# Side-chain changes in a minibinder designed against a bacterial DUF5666 domain-containing protein

The binder covered a patch of β-strands and flanking loops on its target, a bacterial DUF5666 domain-containing protein. This surface combined exposed hydrophobic side chains, glycine-rich turns and scattered charges.

Target sequence: MKVTGTIERRDLEGGIWQLVADDGKRYTLLGGAKEMKAGARVEVEGTLDEGFGIGMAGPQLRVASVRKL

Starting binder sequence: SDEEMIEAMDEEELDEFIRQLRVLLRQYERLGRNFGRIFRRIGRALGLSPREVRRLRRENYRKMQRNYRRLYRLLERLLRRKAQQ

Predicted structure:
Amino acid sequence: MKVTGTIERRDLEGGIWQLVADDGKRYTLLGGAKEMKAGARVEVEGTLDEGFGIGMAGPQLRVASVRKL
Amino acid sequence: SDEEMIEAMDEEELDEFIRQLRVLLRQYERLGRNFGRIFRRIGRALGLSPREVRRLRRENYRKMQRNYRRLYRLLERLLRRKAQQ
Repeated sequence: MKVTGTIERRDLEGGIWQLVADDGKRYTLLGGAKEMKAGARVEVEGTLDEGFGIGMAGPQLRVASVRKL
Repeated sequence: SDEEMIEAMDEEELDEFIRQLRVLLRQYERLGRNFGRIFRRIGRALGLSPREVRRLRRENYRKMQRNYRRLYRLLERLLRRKAQQ
């Protein structure tokens, strides 16, 4: 799947990267370490792993590629 | 595929992915330890009967376990790849 949005760093247990999609949905990013920059506007292509939203940072998106916008 | 993705990672990417997975797995473990309390709270918020809460809890626990096992297997593969470096 492809998701467009803004990368945020969240201060949770050593820091996690999230993609805040244009529709407001939040995805925890797995992989793509070299492309992770807070505030970057990107299109992420990856595989969605449905997360369990309660007490977690939302569904996980396993990054295949990142395109800077 | 996961195999192709893992083989293409350099050391920095691999280390960060391992860190990310460990964070997520710890969150799943915490969720598991608190599962009963969480679902009782959800049941109260939604007005569910005890039977409905038990059913919802069971269904979601199975989903959580499947996700945990999948992520754990992915972590194992990453650790094997790292050991080859």

The 85-residue helical binder met the target mainly through its second helix. No binding was measured, and all structures and outcomes are predictions. Residues belong to the binder unless assigned to the target.

## Mutant 1

Phe17Leu, Gln27Arg and Arg70Gln were made in the starting design. Phe17 had rested on target Leu30 and Gly31, Gln27 had touched target Met56, and Arg70 had formed a salt bridge with target Asp49. The variant was predicted to bind more strongly and became the running best.

Arg27 added contact with target Glu13 and a hydrogen bond to the target Gly55 backbone. Leu17 retained target Leu30, while Gln70 had no steady partner. A long cation plausibly suited the acidic loop, although its contribution was not isolated.

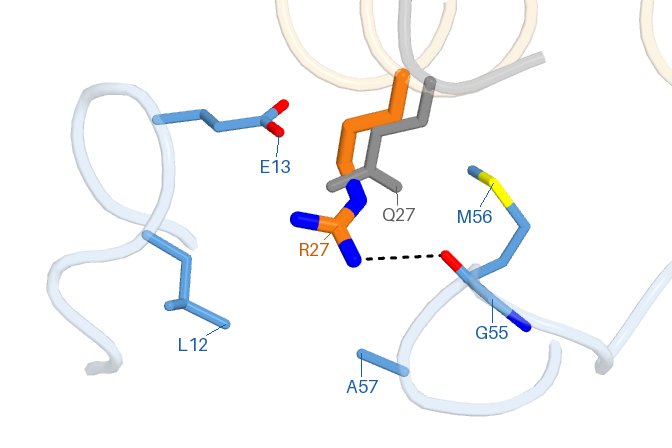
Gln27Arg (old side chain gray, new orange) with target Glu13, Gly55 and Met56 (blue). Here and below, any dashes link polar atoms that lie close in one sampled model; the text follows the consensus of the predictions, so the two can differ.

## Mutant 2

Glu13Asn, Leu17Ile, Gln20Glu and Arg27Gly were combined. Glu13 had touched target Lys34, Leu17 target Leu30, and Arg27 target Glu13, Gly55 and Met56; Gln20 had hydrogen-bonded to the target Gly31 backbone. Predicted affinity decreased sharply.

The binder could not be placed reliably. Possible causes included glycine's lack of a side chain and glutamate's inability to donate a hydrogen bond.

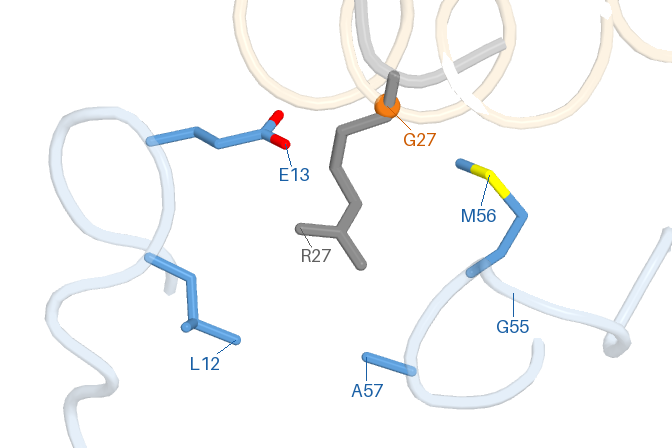
Arg27Gly, overlaid on the earlier pose, with target Glu13, Gly55 and Met56.

## Mutant 3

Glu16Gly, Gln20Phe, Leu24Arg and Leu71Ile came next. Glu16 had lain against target Ala33, Gln20 and Leu24 had shared target Leu30, and Leu71 had only grazed the surface. The result was modelled as a much looser binder than the running best.

No dependable pose emerged. Arg24 may have brought charge into a largely hydrophobic contact, and Phe20 could not replace glutamine's hydrogen bond.

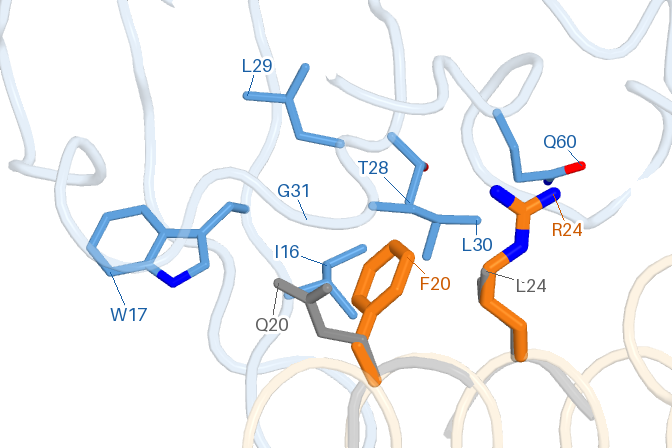
Gln20Phe and Leu24Arg, overlaid on the earlier pose, with target Leu30, Gly31 and Gln60.

## Mutant 4

Gln20Phe and Arg27Ile replaced two hydrogen-bond partners of the target backbone, while Met64Leu and Asn67Leu altered residues touching target Phe52 and Gly51, respectively. The variant was expected to bind far less strongly.

Its placement was uncertain. Making three polar side chains hydrophobic may have left target backbone groups without partners.

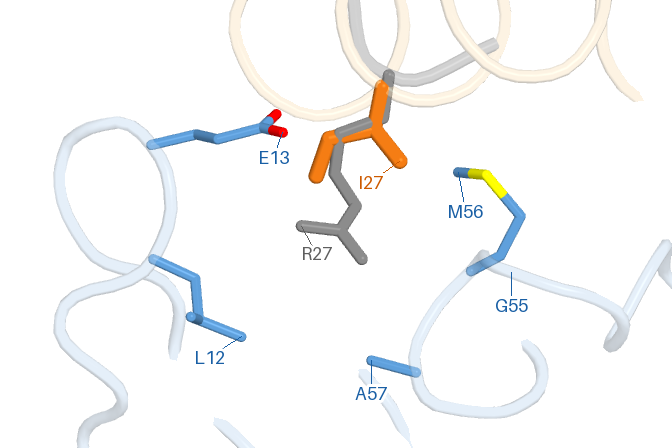
Arg27Ile, overlaid on the earlier pose, with target Glu13, Gly55 and Met56.

## Mutant 5

This mutant carried Glu13Met, Arg27Leu, Arg30Asn and Leu71Ala. Both arginines had engaged target Glu13, the binder's own Glu13 had met target Lys34, and Leu71 had made marginal contact. Computed affinity decreased.

The pose was unresolved, but losing two positive charges beside target Glu13 offered a plausible explanation.

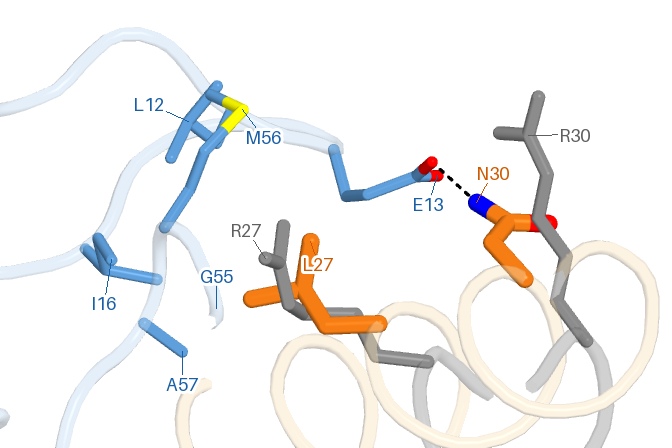
Arg27Leu and Arg30Asn with target Leu12, Glu13 and Met56.

## Mutant 6

Leu17Tyr, Leu24Phe, Phe39Tyr and Arg77Met were introduced together. Both leucines had touched target Leu30, Phe39 had met target Ile54, and Arg77 had sat near target Arg62. The resulting binder was predicted to be tighter and became the running best.

Phe24 spread across target Thr28, Leu29, Leu30 and Gln60. Tyr17 covered target Leu30 and Gly31 and hydrogen-bonded to target Arg62, while Tyr39 bonded to the target Phe52 backbone. The unchanged Tyr28 gained a bond to target Asp49, and Met77 removed a like-charge pairing. Broader strand coverage, new hydrogen bonds and reduced repulsion could all have contributed.

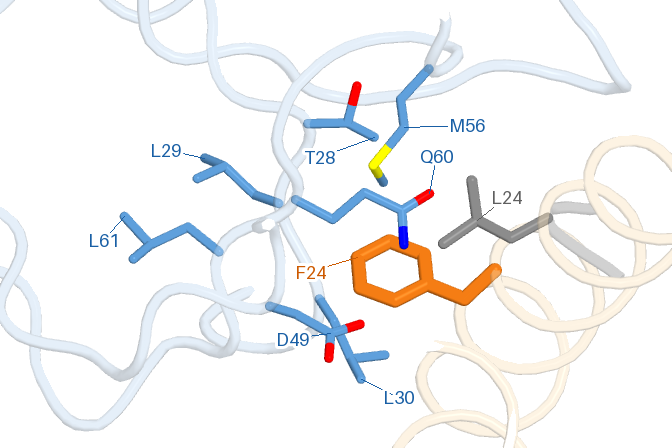
Leu24Phe with target Thr28, Leu29, Leu30 and Gln60.

## Mutant 7

Asn60Glu changed a residue lying against target Phe52, and Leu78Ala changed one with no stable target contact. The variant was predicted to bind more strongly, and both mutations were kept.

Glu60 hydrogen-bonded to the target Phe52 backbone, while Ala78 stayed unengaged. A carboxylate may have suited the loop's exposed amide, but this bond did not persist in later models.

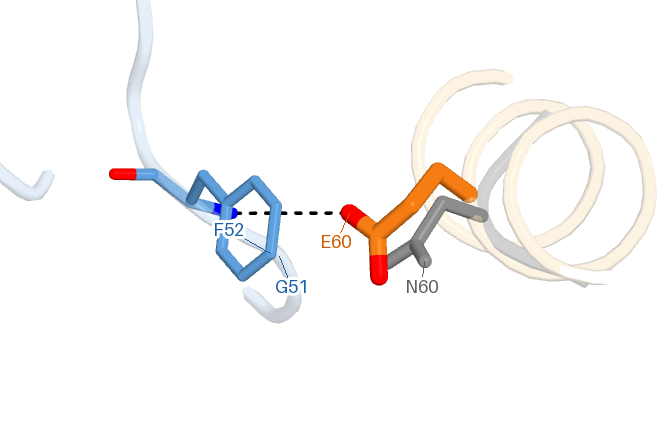
Asn60Glu with target Gly51 and Phe52.

## Mutant 8

Tyr17Leu and Tyr39Phe accompanied Asn67Phe and Leu71Asn. The tyrosines had touched target Leu30 and Phe52, respectively; Asn67 had bonded to the target Glu50 backbone, and Leu71 had skimmed the target. Predicted affinity fell steeply.

Phe67 lay along target Asp49 to Phe52 without that bond, and Tyr28 and Glu60 also lost hydrogen bonds to this stretch. Leu17 gave up target Gly31, Phe39 moved to target Ile54, and Asn71 bonded to target Gln60. Extra packing apparently did not compensate for the lost polar contacts.

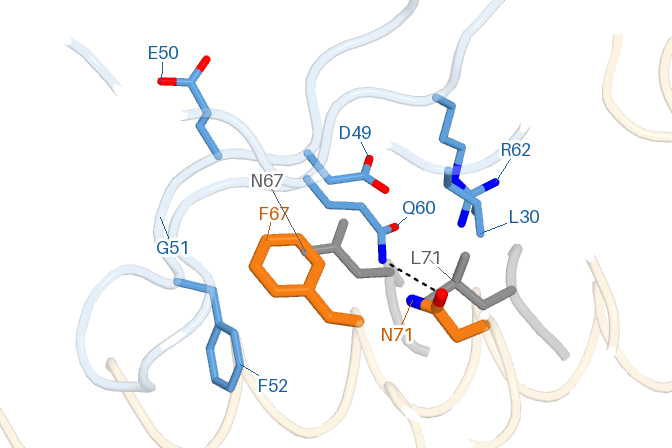
Asn67Phe and Leu71Asn with target Asp49, Glu50, Phe52 and Gln60.

## Mutant 9

The mutations were Arg19Tyr, Tyr28His and Tyr39Phe. Arg19 had bonded to the target backbone from Glu13 to Gly15, near target Arg9; Tyr28 had bonded to target Asp49, and Tyr39 had touched target Phe52. The outcome was a predicted looser binder than the running best.

Tyr19 avoided the like charge but lost target Gly15, His28 lost the Asp49 bond to the target, and Phe39 touched target Phe52 and Ile54. The missing hydrogen bonds may have outweighed any electrostatic relief.

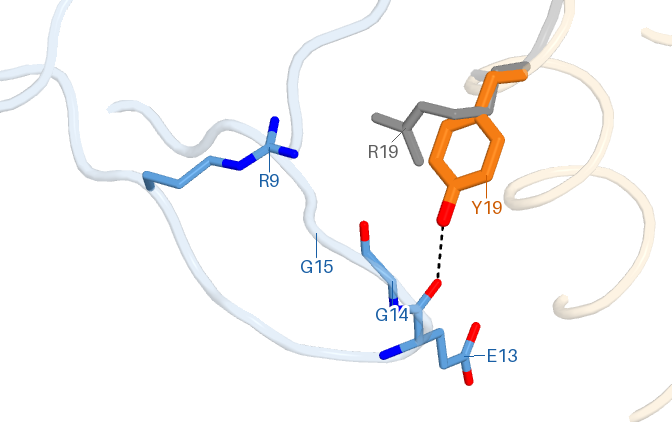
Arg19Tyr with target Arg9, Glu13, Gly14 and Gly15.

## Mutant 10

Leu71Asn was made alone, at a position that had only brushed target Leu30, Asp49 and Arg62. The variant was expected to bind more strongly and became the running best.

Asn71 hydrogen-bonded to target Gln60, while Arg27 and Tyr28 shifted from target Met56 to target Ile54. A small amide probably suited these mostly polar surroundings better than leucine. This also suggested that the loss in mutant 8 arose from the accompanying mutations.

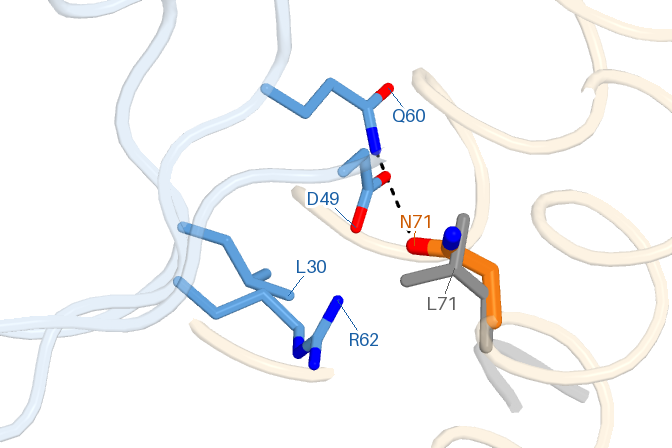
Leu71Asn with target Leu30, Asp49, Gln60 and Arg62.

## Mutant 11

Leu21His, Phe24Tyr, Tyr28His and Glu60Met were combined. Leu21 and Phe24 had covered target Leu30, Tyr28 had engaged target Asp49, Ile54 and Gln60, and Glu60 had touched target Phe52. Computed affinity decreased greatly.

His21 and Tyr24 hydrogen-bonded to target Arg62 and Asp49, respectively. However, Tyr24 left target Thr28 and Leu29, His28 had no lasting contact, and Met60 scarcely reached the target. The new bonds seemingly came at the expense of central packing.

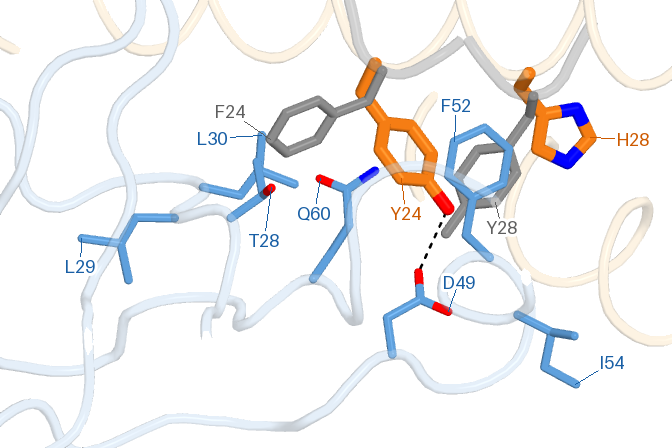
Phe24Tyr and Tyr28His with target Leu30, Asp49, Ile54 and Gln60.

## Mutant 12

Leu31Ile altered a residue just within reach of target Ile54, and Glu76Arg altered one outside the interface. The binder was modelled as about as tight as the running best and was not retained.

Ile31 settled against target Ile54, while Arg76 found no partner. The closer packing brought no evident benefit in this pairing.

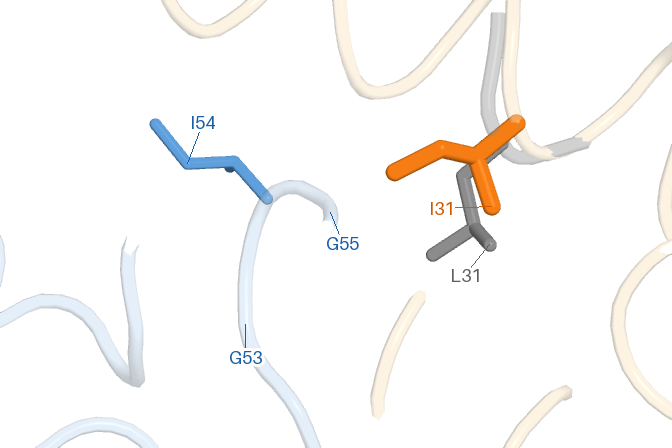
Leu31Ile with target Gly53, Ile54 and Gly55.

## Mutant 13

Glu13Arg, Arg19Leu and Arg27His replaced three charged residues. Glu13 had formed a salt bridge with target Lys34, and Arg27 with target Glu13; Arg19 had bonded to the target backbone at Gly14 and Gly15. The variant was predicted to bind much less strongly.

Arg13 and Leu19 disengaged, and His27 kept only its packing against target Ile54. Losing both salt bridges along with backbone hydrogen bonds was the likely cause.

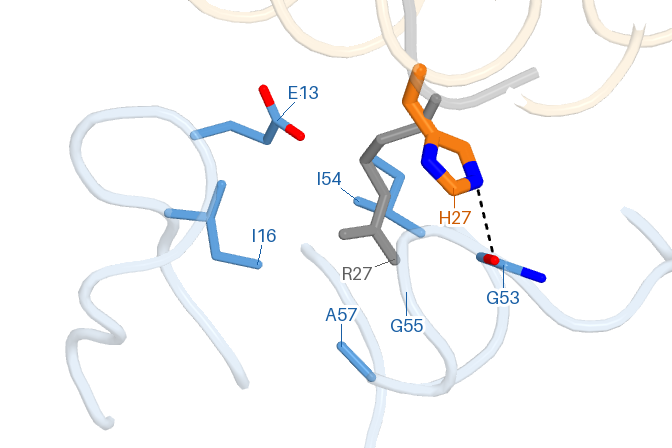
Arg27His with target Glu13 and Ile54.

## Mutant 14

Arg27Gln, Leu31Ile, Leu46Arg and Arg62Pro were made together. Arg27 had engaged target Glu13 and Ile54, Leu31 had grazed the latter, and binder Leu46 and Arg62 had lacked steady contacts. Predicted affinity increased, and all four mutations were carried forward.

The restored Gln27 hydrogen-bonded to target Glu13 and touched target Leu12 and Ile54, while Arg26 replaced Arg30 in a salt bridge to that glutamate. Ile31 met target Ile54, Arg46 brushed target Phe52, and Pro62 remained unengaged. Position 27 therefore seemed not to require a charge, although the contacts did not single out the source of the gain.

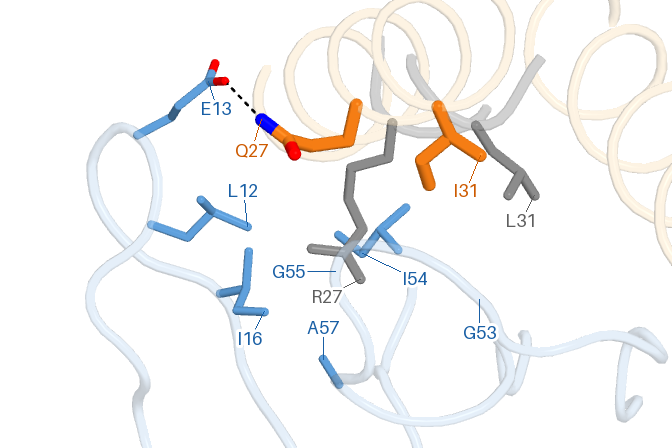
Arg27Gln and Leu31Ile with target Leu12, Glu13 and Ile54.

## Mutant 15

Gln27Leu and Gln70Trp removed two amides. Gln27 had hydrogen-bonded to target Glu13, and Gln70 by this stage to target Asp49 and Arg62. The resulting binder was computed to be looser than the running best.

Leu27 still touched target Glu13, and Trp70 target Arg62, but neither formed a hydrogen bond. These charged residues probably favored polar partners over hydrophobic bulk.

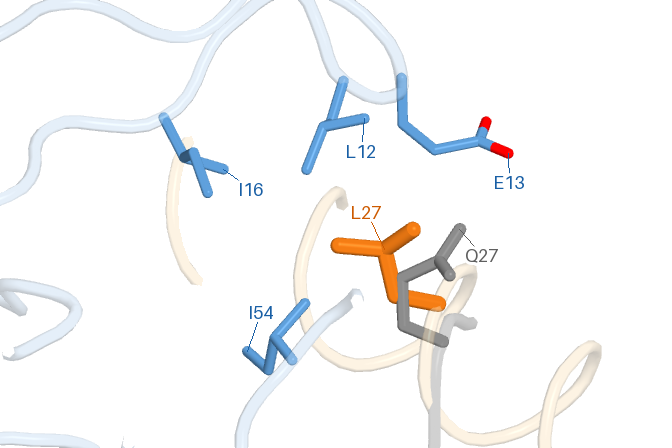
Gln27Leu with target Leu12, Glu13 and Ile54.

## Mutant 16

Asp2Ser alone replaced a first-helix residue that had formed a salt bridge with target Arg62. The variant was expected to bind about as strongly, and the running best was unchanged.

Ser2 hardly reached the arginine. The bridge, which had come and gone in earlier models, probably contributed little.

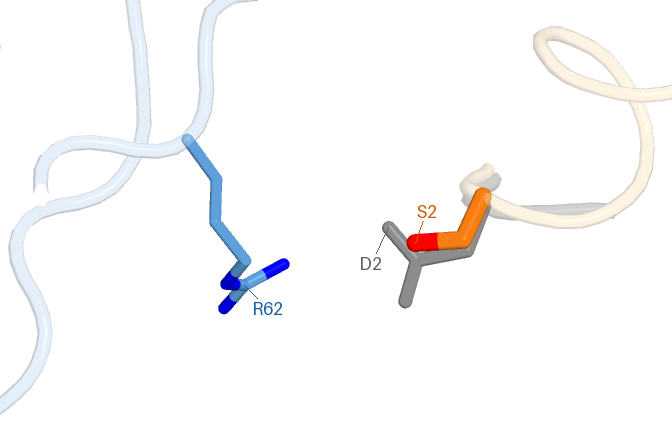
Asp2Ser with target Arg62.

## Mutant 17

This mutant combined Glu13Asp, Tyr28Leu, Ile31Val and Arg66Asn. Tyr28 had bonded to target Gln60 and, with Ile31, covered target Ile54; Glu13 had touched target Lys34, and Arg66 had grazed target Glu50. Modelled affinity dropped sharply.

Leu28 and Val31 both left target Ile54 for nearby target residues, including Phe52. Asp13 formed a salt bridge with target Lys34, and Asn66 had no partner. The smaller side chains at 28 and 31 may have held the loop poorly, and leucine could not supply tyrosine's hydrogen bond.

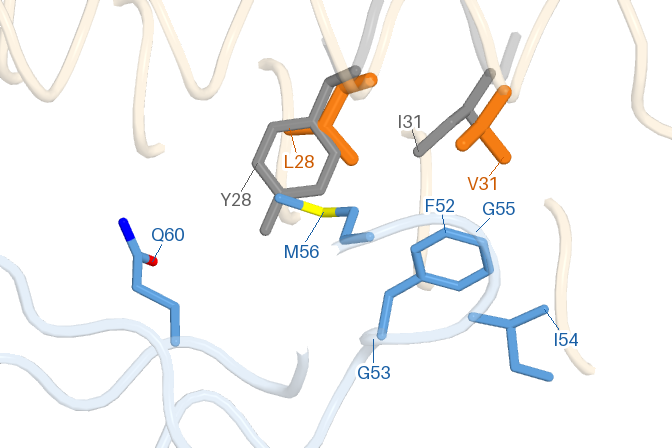
Tyr28Leu and Ile31Val with target Phe52, Ile54, Met56 and Gln60.

## Mutant 18

Asn67Phe and Asn71Glu replaced hydrogen-bond partners of the target's Glu50 backbone and Gln60, respectively. The prediction was a far looser binder than the running best.

No reliable pose was obtained. Phenylalanine could not reproduce the asparagine's bond, and Glu71 may have been repelled by target Asp49.

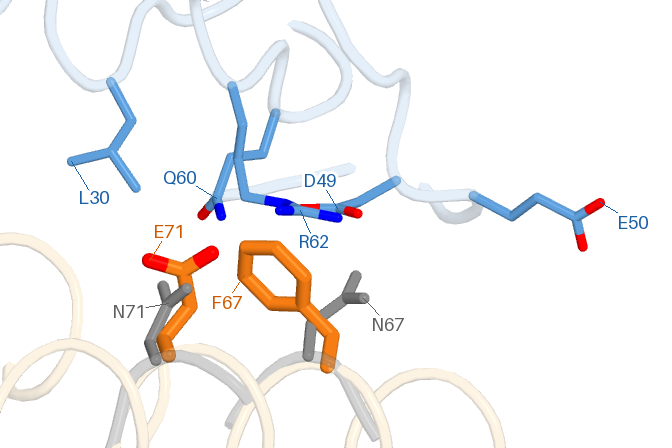
Asn67Phe and Asn71Glu, overlaid on the earlier pose, with target Asp49, Glu50 and Gln60.

## Final design

Mutant 14 was the best overall, with a confidently modelled interface and far stronger predicted binding than the start. It carried Phe17Tyr, Leu24Phe, Leu31Ile, Phe39Tyr, Leu46Arg, Asn60Glu, Arg62Pro, Arg70Gln, Leu71Asn, Arg77Met and Leu78Ala.

Final binder sequence: SDEEMIEAMDEEELDEYIRQLRVFLRQYERIGRNFGRIYRRIGRARGLSPREVRRLRREEYPKMQRNYRQNYRLLEMALRRKAQQ

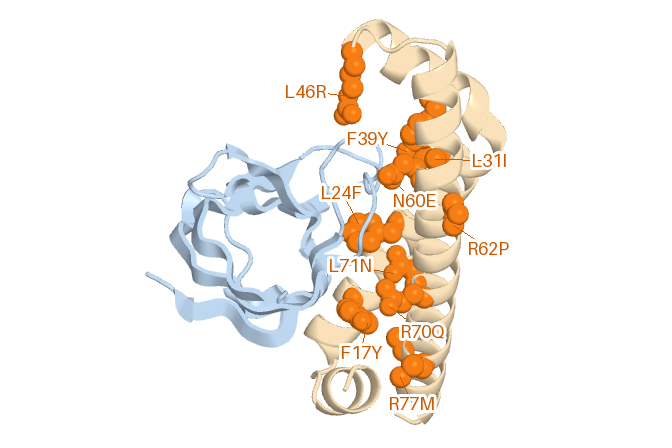
The final complex, with the target pale blue, the binder pale orange and side chains differing from the start as orange spheres.

## What the target favored

The predictions favored an aromatic and hydrophobic center on the second helix. Tyr17, Leu21 and Phe24 covered target Leu30, Tyr28 and Ile31 met target Ile54, and Tyr39 lay against target Phe52.

Around this center, they favored polar side chains. Arg19, Gln20 and Asn67 bonded to target backbone, glutamine or arginine at 27 engaged target Glu13, and acidic residues faced target Lys34. Amides at 70 and 71 suited target Asp49, Gln60 and Arg62. Only Leu71Asn was shown to help on its own, so the other preferences were inferred from combinations.

The predictions disfavored combinations that placed hydrophobic residues at 19, 20, 27 or 67, shortened Tyr28, made positions 21 or 24 more polar, or set a positive charge opposite target Lys34. Overall, they favored keeping central packing and the surrounding hydrogen bonds together, without trading one for the other.